Q: What chemical problem does this site pose for an antibody?

A: The target is an archaeal protein of the 6-pyruvoyl tetrahydropterin synthase family. The site mixes acidic and basic side chains with hydrophobic ones, so a binder has to cover greasy surface while accommodating the charges beside it. All structures and binding effects here come from computation rather than measurement.

Q: The target sequence is: MELRVDGWSVGARFSVSHFIPFHNKCGRLHGHTYAVGCVFKGDVSPEDDMVIDFISVKEVLRELCDELDHHVLVPTENANSTVDVDGDEVRVETHGKRYVFPREDVKLLPISATTAERLAEWFIDQMLDRIELPAGITRVELGIEEGQGQGAWTIRDFS

The starting antibody Fv is: VH: EVQLVESGAEVKKPGASVKVSCKASGYHFNLYAITWVRQAPGQGLEWMGWISFSNGETNYAQRLQGRVTMTTDTSTSTAYMELRSLRSDDTAVYYCARDFYSYYSGRLYPSNPWGQGTLVTVSS VL: DIQMTQSPSSLSASVGDRVTITCRASQSVGLYLNWYQQKPGKAPKLLISAVDIRRSGVPSRFSGSGSGTDFTLTISSLQPDDFATYYCQQSYSSSLTFGQGTKLEIK

This is the structural model for those sequences.
């Protein structure tokens, strides 16, 4: 049995600014709207007759999206970047560029780059840390979609 | 309900070994590691090591290397910590704690809950 | 191992006070800094993860800040329930070392 969440349909979306180190065009500061989709595969629990509580999943996804929404995403674990939080500012030096943002506008992420692939890995960990995954779940998939029809999906398989 | 339930208090003599159990329930074990932390009377928290339920990977505190072994029994959802060659300064409350294990980074992300603690007294 | 040093080691304060506890790492731990509360005779409880993320059920008067090597736990208005020992912990390395603790007492 599978439970599927389409992020575009349920409003699990966030709009951010970011930059991708080493990339030609995506290396410039620019905006994206992302949606977060997920799939839970497993047994229906005899205790509540669910694979997983759909309302709880939607609430966690929206909460996480709200934490990112309307921020500049700044990765803190790129070997060729320095990120310095000083009072009310975040200063980033990366690949010959220098950025200074208001601290309140920035979401710091412990990842190497804000590519869809790295966001998916971070996001699935955050979701799984916040929901108590039922023991009967055998597979979880999570996708970060960059506009409709494009995205990176990551998979945890426990079988 | 997510629970970690530890074995009962133990009294040991110097040179003996102790094996503390931590029975886990109510959550998906493959997402987590069990971290062991001890606290001597009136002292702070001392990290001992952790073991992943997903793959059995262990990491031990350097000062305990060679004296500690951590294992899991997935059929009973139980983690074990064995400390050998006990000394009087090993007298402490021994806690197990659940930490999220990131498959992608191999890092632990601290979580809740903790076990209730197991008092181990080492006296001659 | 990464050494974690807390300051002060003990602190007396009155209800309503703003309390600040600091934690310094011997090397950068990035955002991998966590805060625990422990009451006498009880297991520790995780309050804040990743520097500033408040765990479920933790009152909003608790906040964390910092990055790299220097971190702060702040209680904006001390309540009677906040008497405890507070520990920082780094989770940057595979060795999850704790600070020595800060005991918070009522004046």
């Amino acid at each position: 049995m599978e439970l599927r969440v389409d992020g575009w349909s349920v409003g699990a979306r966030f709009s951010v600014s970011h930059f991708i180190p080493f990339h030609n065009k995506c290396g410039r500061l620019h905006g994206h709207t992302y949606a977060v989709g997920c799939v839970f595969k497993g047994d229906v629990s005899p205790e509540d007759d669910m694979v997983i509580d759909f309302i709880s999943v939607k609430e966690v996804l929206r909460e996480l999206c709200d934490e990112l929404d309307h921020h500049v995403l700044v990765p803190t674990e790129n070997a060729n970047s320095t990120v310095d939080v000083d009072g009310d500012e975040v200063r980033v030096e990366t690949h010959g560029k220098r950025y200074v943002f208001p601290r309140e506008d920035v979401k710091l992420l412990p990842i190497s780059a804000t590519t869809a692939e790295r966001l998916a890995e971070w996001f699935i960990d955050q979701m799984l840390d916040r929901i108590e995954l039922p023991a009967g779940i055998t597979r979880v998939e999570l996708g970060i979609e960059e506009g409709q029809g494009q995205g990176a999906w990551t998979i945890r398989d426990f079988s | 309900e997510v629970q970690l339930v530890e074995s009962g208090a133990e009294v040991k003599k110097p040179g003996a070994s102790v094996k503390v159990s931590c029975k886990a329930s109510g959550y998906h074990f493959n997402l987590y590691a069990i971290t062991w932390v001890r606290q001597a009377p009136g002292q702070g928290l001392e990290w001992m090591g952790w073991i992943s339920f997903s793959n059995g990977e262990t990491n031990y505190a350097q000062r305990l290397q060679g004296r500690v072994t951590m294992t899991t029994d997935t059929s009973t959802s139980t983690a074990y910590m064995e400390l050998r060659s006990l000394r009087s300064d090993d007298t402490a409350v021994y806690y197990c704690a659940r930490d999220f294990y990131s498959y992608y980074s191999g890092r632990l992300y601290p979580s809740n809950p903790w076990g209730q603690g197991t008092l181990v007294t080492v006296s001659s | 191992d990464i050494q974690m040093t807390q300051s002060p080691s003990s602190l007396s304060a009155s209800v309503g006070d703003r309390v600040t506890i600091t934690c310094r790492a011997s090397q950068s731990v990035g955002l991998y800094l966590n805060w625990y509360q422990q009451k006498p005779g009880k297991a520790p409880k995780l309050l804040i993860s990743a520097v500033d993320i408040r765990r479920s059920g933790v009152p909003s008067r608790f906040s964390g800040s910092g990055s790299g090597t220097d971190f702060t736990l702040t209680i904006s208005s001390l309540q009677p329930d906040d008497f405890a020992t507070y520990y920082c912990q780094q989770s940057y390395s595979s060795s999850l070392t704790f600070g020595q603790g800060t005991k918070l007492e009522i004046k």

How do the two meet?

A: Call the heavy chain HC and the light chain LC, each numbered sequentially. HC CDR-H3 lies against the target helix bearing Asp125 and Asp129, while CDR-H1 covers target Leu133, Ala135 and Phe158. The LC reaches target Glu77, Leu108 and Pro110.

Q: What does glutamine in place of HC Asn30, in CDR-H1, do?

A: Predicted affinity increases. Asparagine only grazes target Arg156 and Phe158, whereas glutamine rests against Phe158. Its extra methylene probably supplies the reach. This variant becomes the current lead.

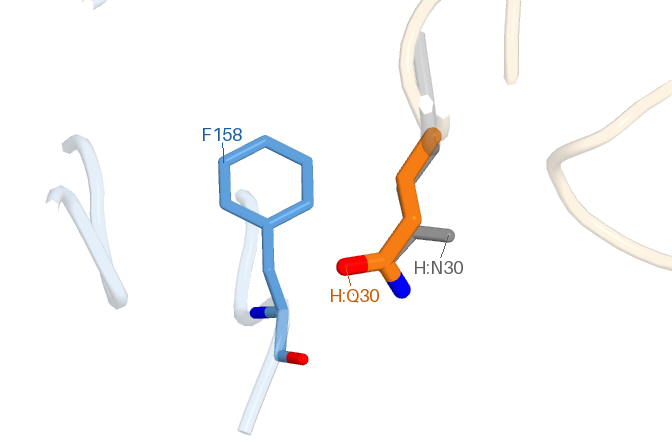
Glutamine in place of HC Asn30 near target Phe158, with the old side chain gray, the new one orange and target residues blue. Dashes in these pictures mark polar contacts in a single prediction; the text goes by what most predictions agree on, which may be fewer bonds.

Q: And three CDR-H3 mutations together: tyrosine in place of HC Phe100, leucine in place of Tyr109 and threonine in place of Pro110?

A: The combination is predicted to be advantageous. Tyr100 keeps phenylalanine's packing against target Asp125, Leu128 and Asp129 and adds a hydrogen bond to Asp125. Thr110 hydrogen-bonds to Asp129, where proline had no lasting contact. Position 109 stays marginal.

Elsewhere, LC Asp52 gains a salt bridge with target Lys107, while LC Tyr32 loses target Glu77. Hydroxyls suit carboxylates, which may explain the gain, but no single mutation can take the credit. All three join the current lead.

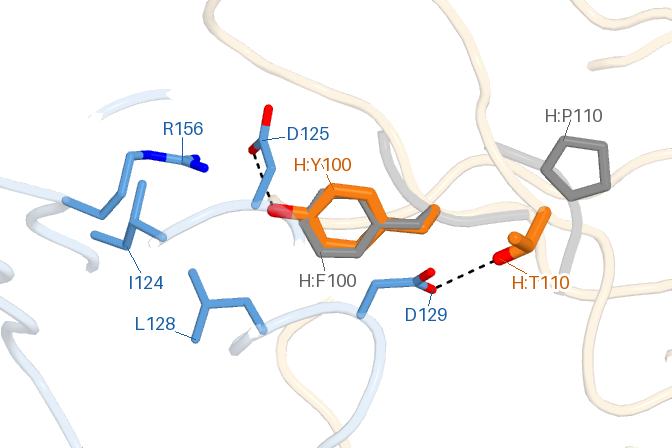
Tyrosine in place of HC Phe100 and threonine in place of HC Pro110, with target Asp125, Leu128 and Asp129.

Q: How does glutamine in place of HC Tyr100 fare?

A: It is predicted to be severely damaging. Glutamine still touches target Leu128 and Asp129 but gives up both the packing and the hydrogen bond at Asp125. The binder shifts, and HC Tyr104 loses its contacts with target Ile124, Asp125 and Thr154. The ring at 100 may help seat the whole loop. Tyrosine stays.

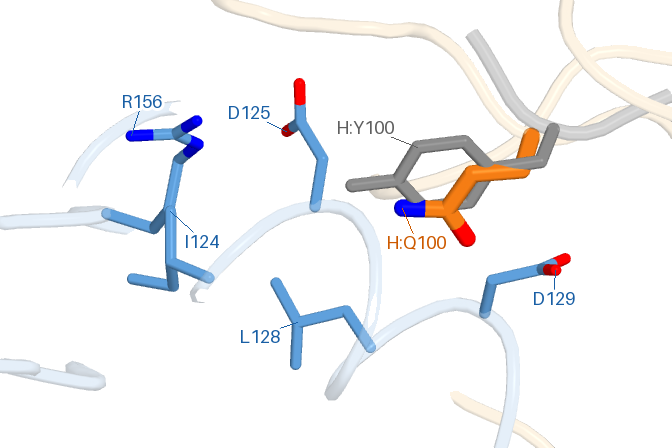
Glutamine in place of HC Tyr100, with target Asp125, Leu128 and Asp129.

Q: Back in CDR-H1, what about asparagine in place of HC His28?

A: Predicted affinity decreases. Histidine packs against target Leu133, Ala135, Ile137 and Phe158. Asparagine keeps the hydrogen bond to the Ile137 backbone, and a backbone bond to Leu133 appears, but only Phe158 remains as a packing partner. HC Tyr104 also slips from its position. A small amide probably covers this hydrophobic patch less well than a ring, and His28 is retained.

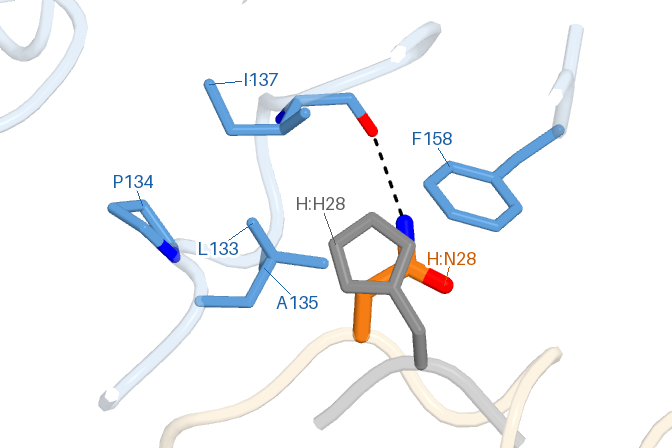
Asparagine in place of HC His28, with target Leu133, Ala135, Ile137 and Phe158.

Q: Nearby, what follows from arginine in place of HC Gly26?

A: The mutation is predicted to be tolerated, with essentially no change. Glycine makes no stable contact, and arginine leans on target Ala135 without forming a salt bridge. That extra touch at the rim seems worth little, so the current lead keeps glycine.

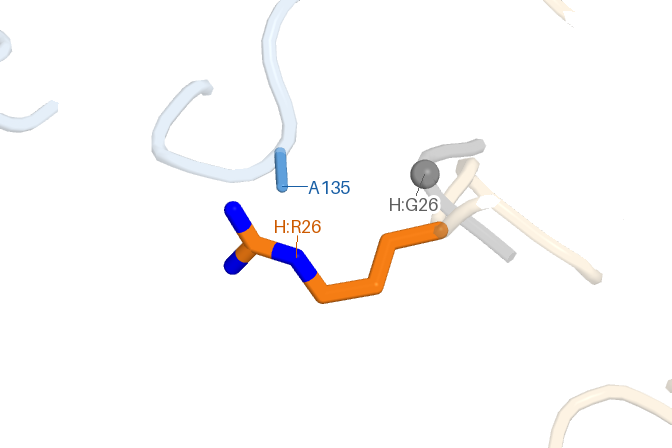
Arginine in place of HC Gly26, with target Ala135.

Q: Suppose CDR-H3 takes histidine in place of HC Tyr100, leucine in place of Tyr103 and phenylalanine in place of Tyr104?

A: That variant is predicted to impair binding greatly. His100 loses the hydrogen bond to target Asp125 and the packing on Leu128. Leu103 meets target Arg156 as tyrosine did. Phe104 keeps only target Glu121, losing Ile124, Asp125, Arg156 and the hydrogen bond to Thr154. The loop appears less well anchored, though the blame cannot be divided among the mutations. None is kept.

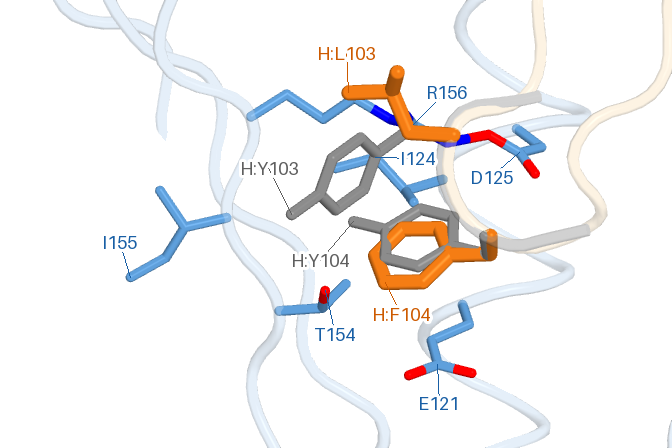
Phenylalanine in place of HC Tyr104 and leucine in place of HC Tyr103, with target Glu121, Ile124, Asp125, Thr154 and Arg156.

Q: What happens with arginine in place of HC Tyr100?

A: Predicted affinity decreases sharply. Locally, arginine looks suitable: it packs against the same target residues as tyrosine, forms a salt bridge with Asp125 and hydrogen-bonds to that residue's backbone. However, HC Tyr104 again loses target Ile124, Asp125 and Thr154. The shape of the side chain at 100 may matter more than a complementary charge. The current lead is unchanged.

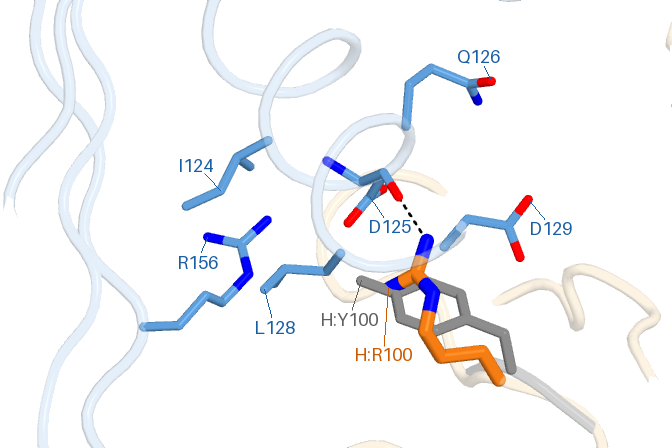
Arginine in place of HC Tyr100, with target Asp125, Leu128 and Asp129.

Q: Turning to CDR-L2, how about methionine in place of LC Ile53?

A: This is predicted to improve binding. Isoleucine merely brushes target Glu67, Lys107, Gln126 and Arg130, while methionine settles against Glu67 and Trp122. LC Arg55 also gains packing on target Arg130. A side chain without isoleucine's branch next to the backbone probably fits this space more easily. Met53 enters the current lead.

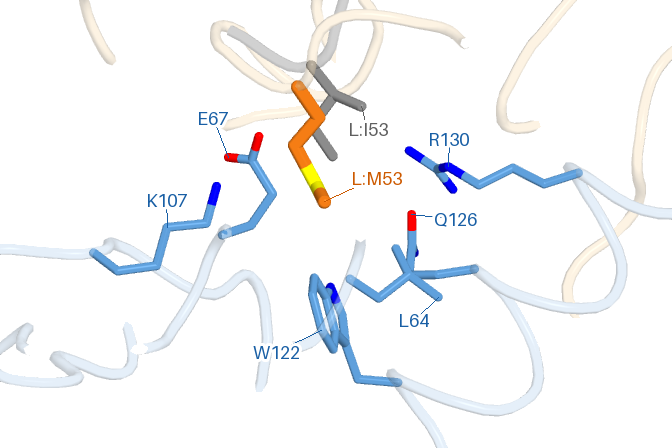
Methionine in place of LC Ile53, with target Glu67, Lys107, Trp122, Gln126 and Arg130.

Q: What is the effect of tryptophan in place of HC Gln30?

A: It is predicted to be damaging. Tryptophan packs against target Phe158 just as glutamine does, so its bulk brings no new partner. Meanwhile HC Tyr104 trades target Ile124, Asp125 and Thr154 for Ile111, Ser112 and Arg118. Position 30 seems to suit moderate size, although the local contacts do not explain that distant movement. Glutamine remains.

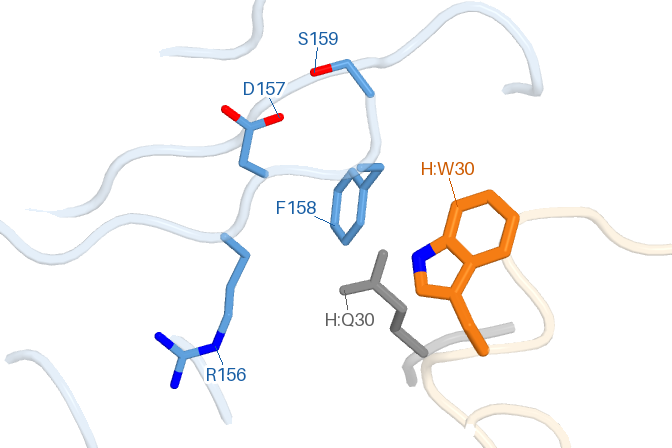
Tryptophan in place of HC Gln30, with target Arg156, Asp157 and Phe158.

Q: And asparagine in place of LC Ser56, at the edge of CDR-L2?

A: Predicted affinity is about the same. Both small polar residues only skim target Glu63. Some contacts drop away elsewhere, including HC His28's with target Pro134 and Ile137, at no evident cost. The current lead keeps serine.

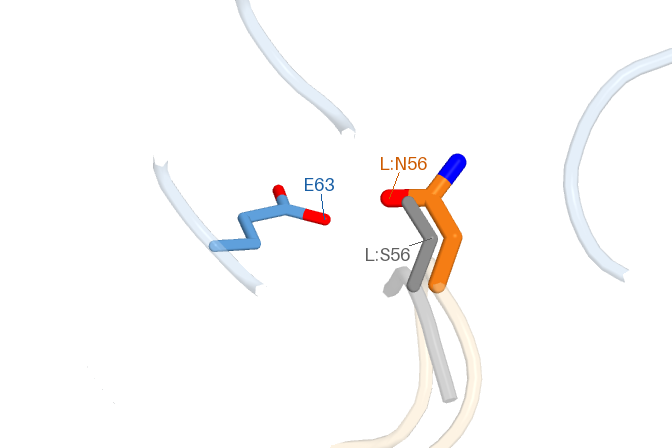
Asparagine in place of LC Ser56, with target Glu63.

Q: In the same loop, what does lysine in place of LC Asp52 do?

A: Binding is predicted to be heavily impaired. Aspartate sits near the like charge of target Glu67 but forms a salt bridge with Lys107. Lysine removes that bridge and puts its own positive charge beside Lys107, and HC Tyr104 loses its usual hold as well. Pairing with Lys107 apparently outweighs repulsion from Glu67. Asp52 stays.

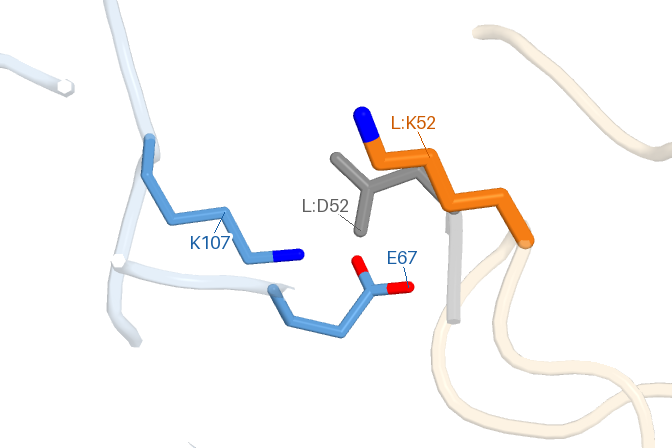
Lysine in place of LC Asp52, with target Glu67 and Lys107.

Q: How does leucine in place of LC Met53 compare?

A: It is predicted to be tolerated, neither helping nor hurting. Leucine keeps methionine's packing against target Glu67 but loses Trp122, and contacts of HC His28 and Tyr104 rearrange somewhat. The Trp122 contact therefore looks dispensable. Both residues reach Glu67 and lack isoleucine's early branch, which may be what counts. Methionine is kept.

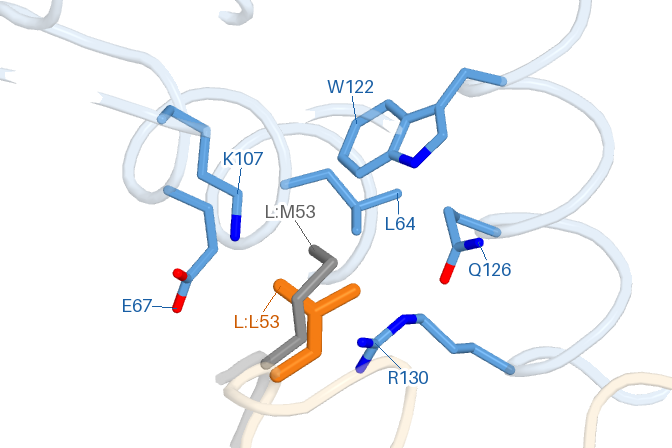
Leucine in place of LC Met53, with target Glu67 and Trp122.

Q: What about phenylalanine in place of HC Tyr104 on its own?

A: Predicted affinity decreases. The ring still packs against target Glu121, Ile124, Asp125 and Arg156, but the hydrogen bond to Thr154 is gone. Since the two residues differ only by a hydroxyl, that bond is the likely reason. The current lead retains tyrosine.

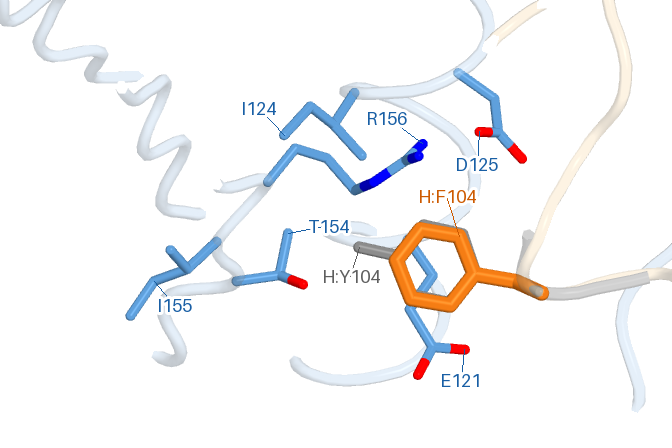
Phenylalanine in place of HC Tyr104, with target Glu121, Ile124, Asp125, Thr154 and Arg156.

Q: And leucine in place of HC Tyr100, phenylalanine in place of Tyr103 and arginine in place of Tyr104?

A: Together they are predicted to impair binding. Leu100 keeps target Leu128 and Asp129 but loses Asp125. Phe103 packs against target Arg156 and hydrogen-bonds through its backbone to Asp125, both of which tyrosine only grazed in the current lead.

Arg104 keeps target Glu121 but abandons Ile124, Asp125, Thr154 and Arg156. It reaches instead for Ile111, a salt bridge with Glu77 and a hydrogen bond to the target's Pro110 backbone. These new contacts apparently do not repay the lost ones, though the individual effects cannot be separated. The variant is set aside.

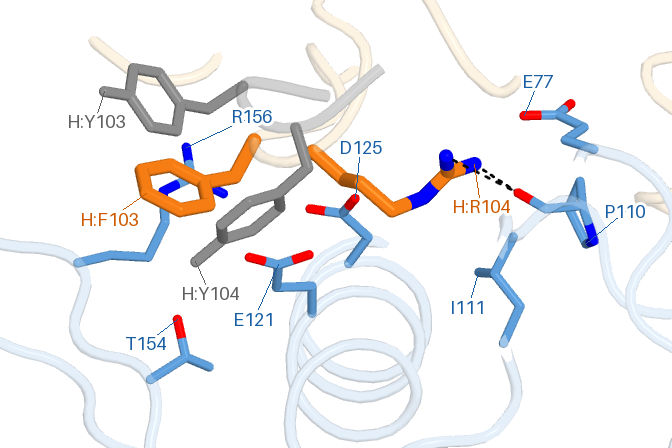
Arginine in place of HC Tyr104 and phenylalanine in place of HC Tyr103, with target Glu77, Pro110, Glu121, Asp125 and Arg156.

Q: Which design comes out best overall?

A: The one carrying HC Gln30, Tyr100, Leu109 and Thr110 with LC Met53. Its predicted affinity is far higher than the starting antibody's, and its interface is modelled with confidence.

Its sequence is: VH: EVQLVESGAEVKKPGASVKVSCKASGYHFQLYAITWVRQAPGQGLEWMGWISFSNGETNYAQRLQGRVTMTTDTSTSTAYMELRSLRSDDTAVYYCARDYYSYYSGRLLTSNPWGQGTLVTVSS VL: DIQMTQSPSSLSASVGDRVTITCRASQSVGLYLNWYQQKPGKAPKLLISAVDMRRSGVPSRFSGSGSGTDFTLTISSLQPDDFATYYCQQSYSSSLTFGQGTKLEIK

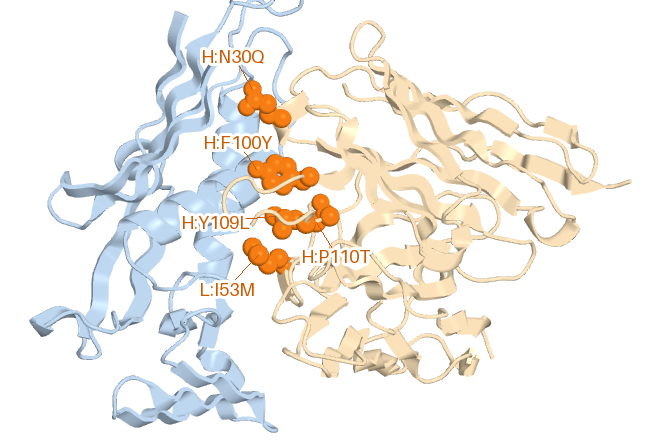
The final complex, with the target pale blue, the binder pale orange and side chains that differ from the start as orange spheres.

Q: So what does this target want from a binder?

A: The predictions favor hydroxyl-bearing side chains along the acidic helix: HC Tyr100 at target Asp125, and HC Tyr104 packed on Ile124 and bonded to Thr154. HC Ser102 and Thr110 add hydrogen bonds to the aspartates, and HC Arg98 and LC Arg55 pair with target Glu132 and Asp129, though none of these is tested alone.

Around target Phe158, they favor a histidine ring at HC 28 and a medium-length glutamine at HC 30. In CDR-L2, they favor aspartate at LC 52 facing target Lys107, and methionine or leucine at LC 53. The substitutions at HC 26 and LC 56 make little difference.

They disfavor glutamine or arginine at HC 100, losing the hydroxyl at HC 104, asparagine at HC 28, tryptophan at HC 30 and a positive charge at LC 52. Weaker predicted binding often coincides with HC Tyr104 losing target Thr154, even when the mutation lies far away, so a new contact should be weighed against what it displaces.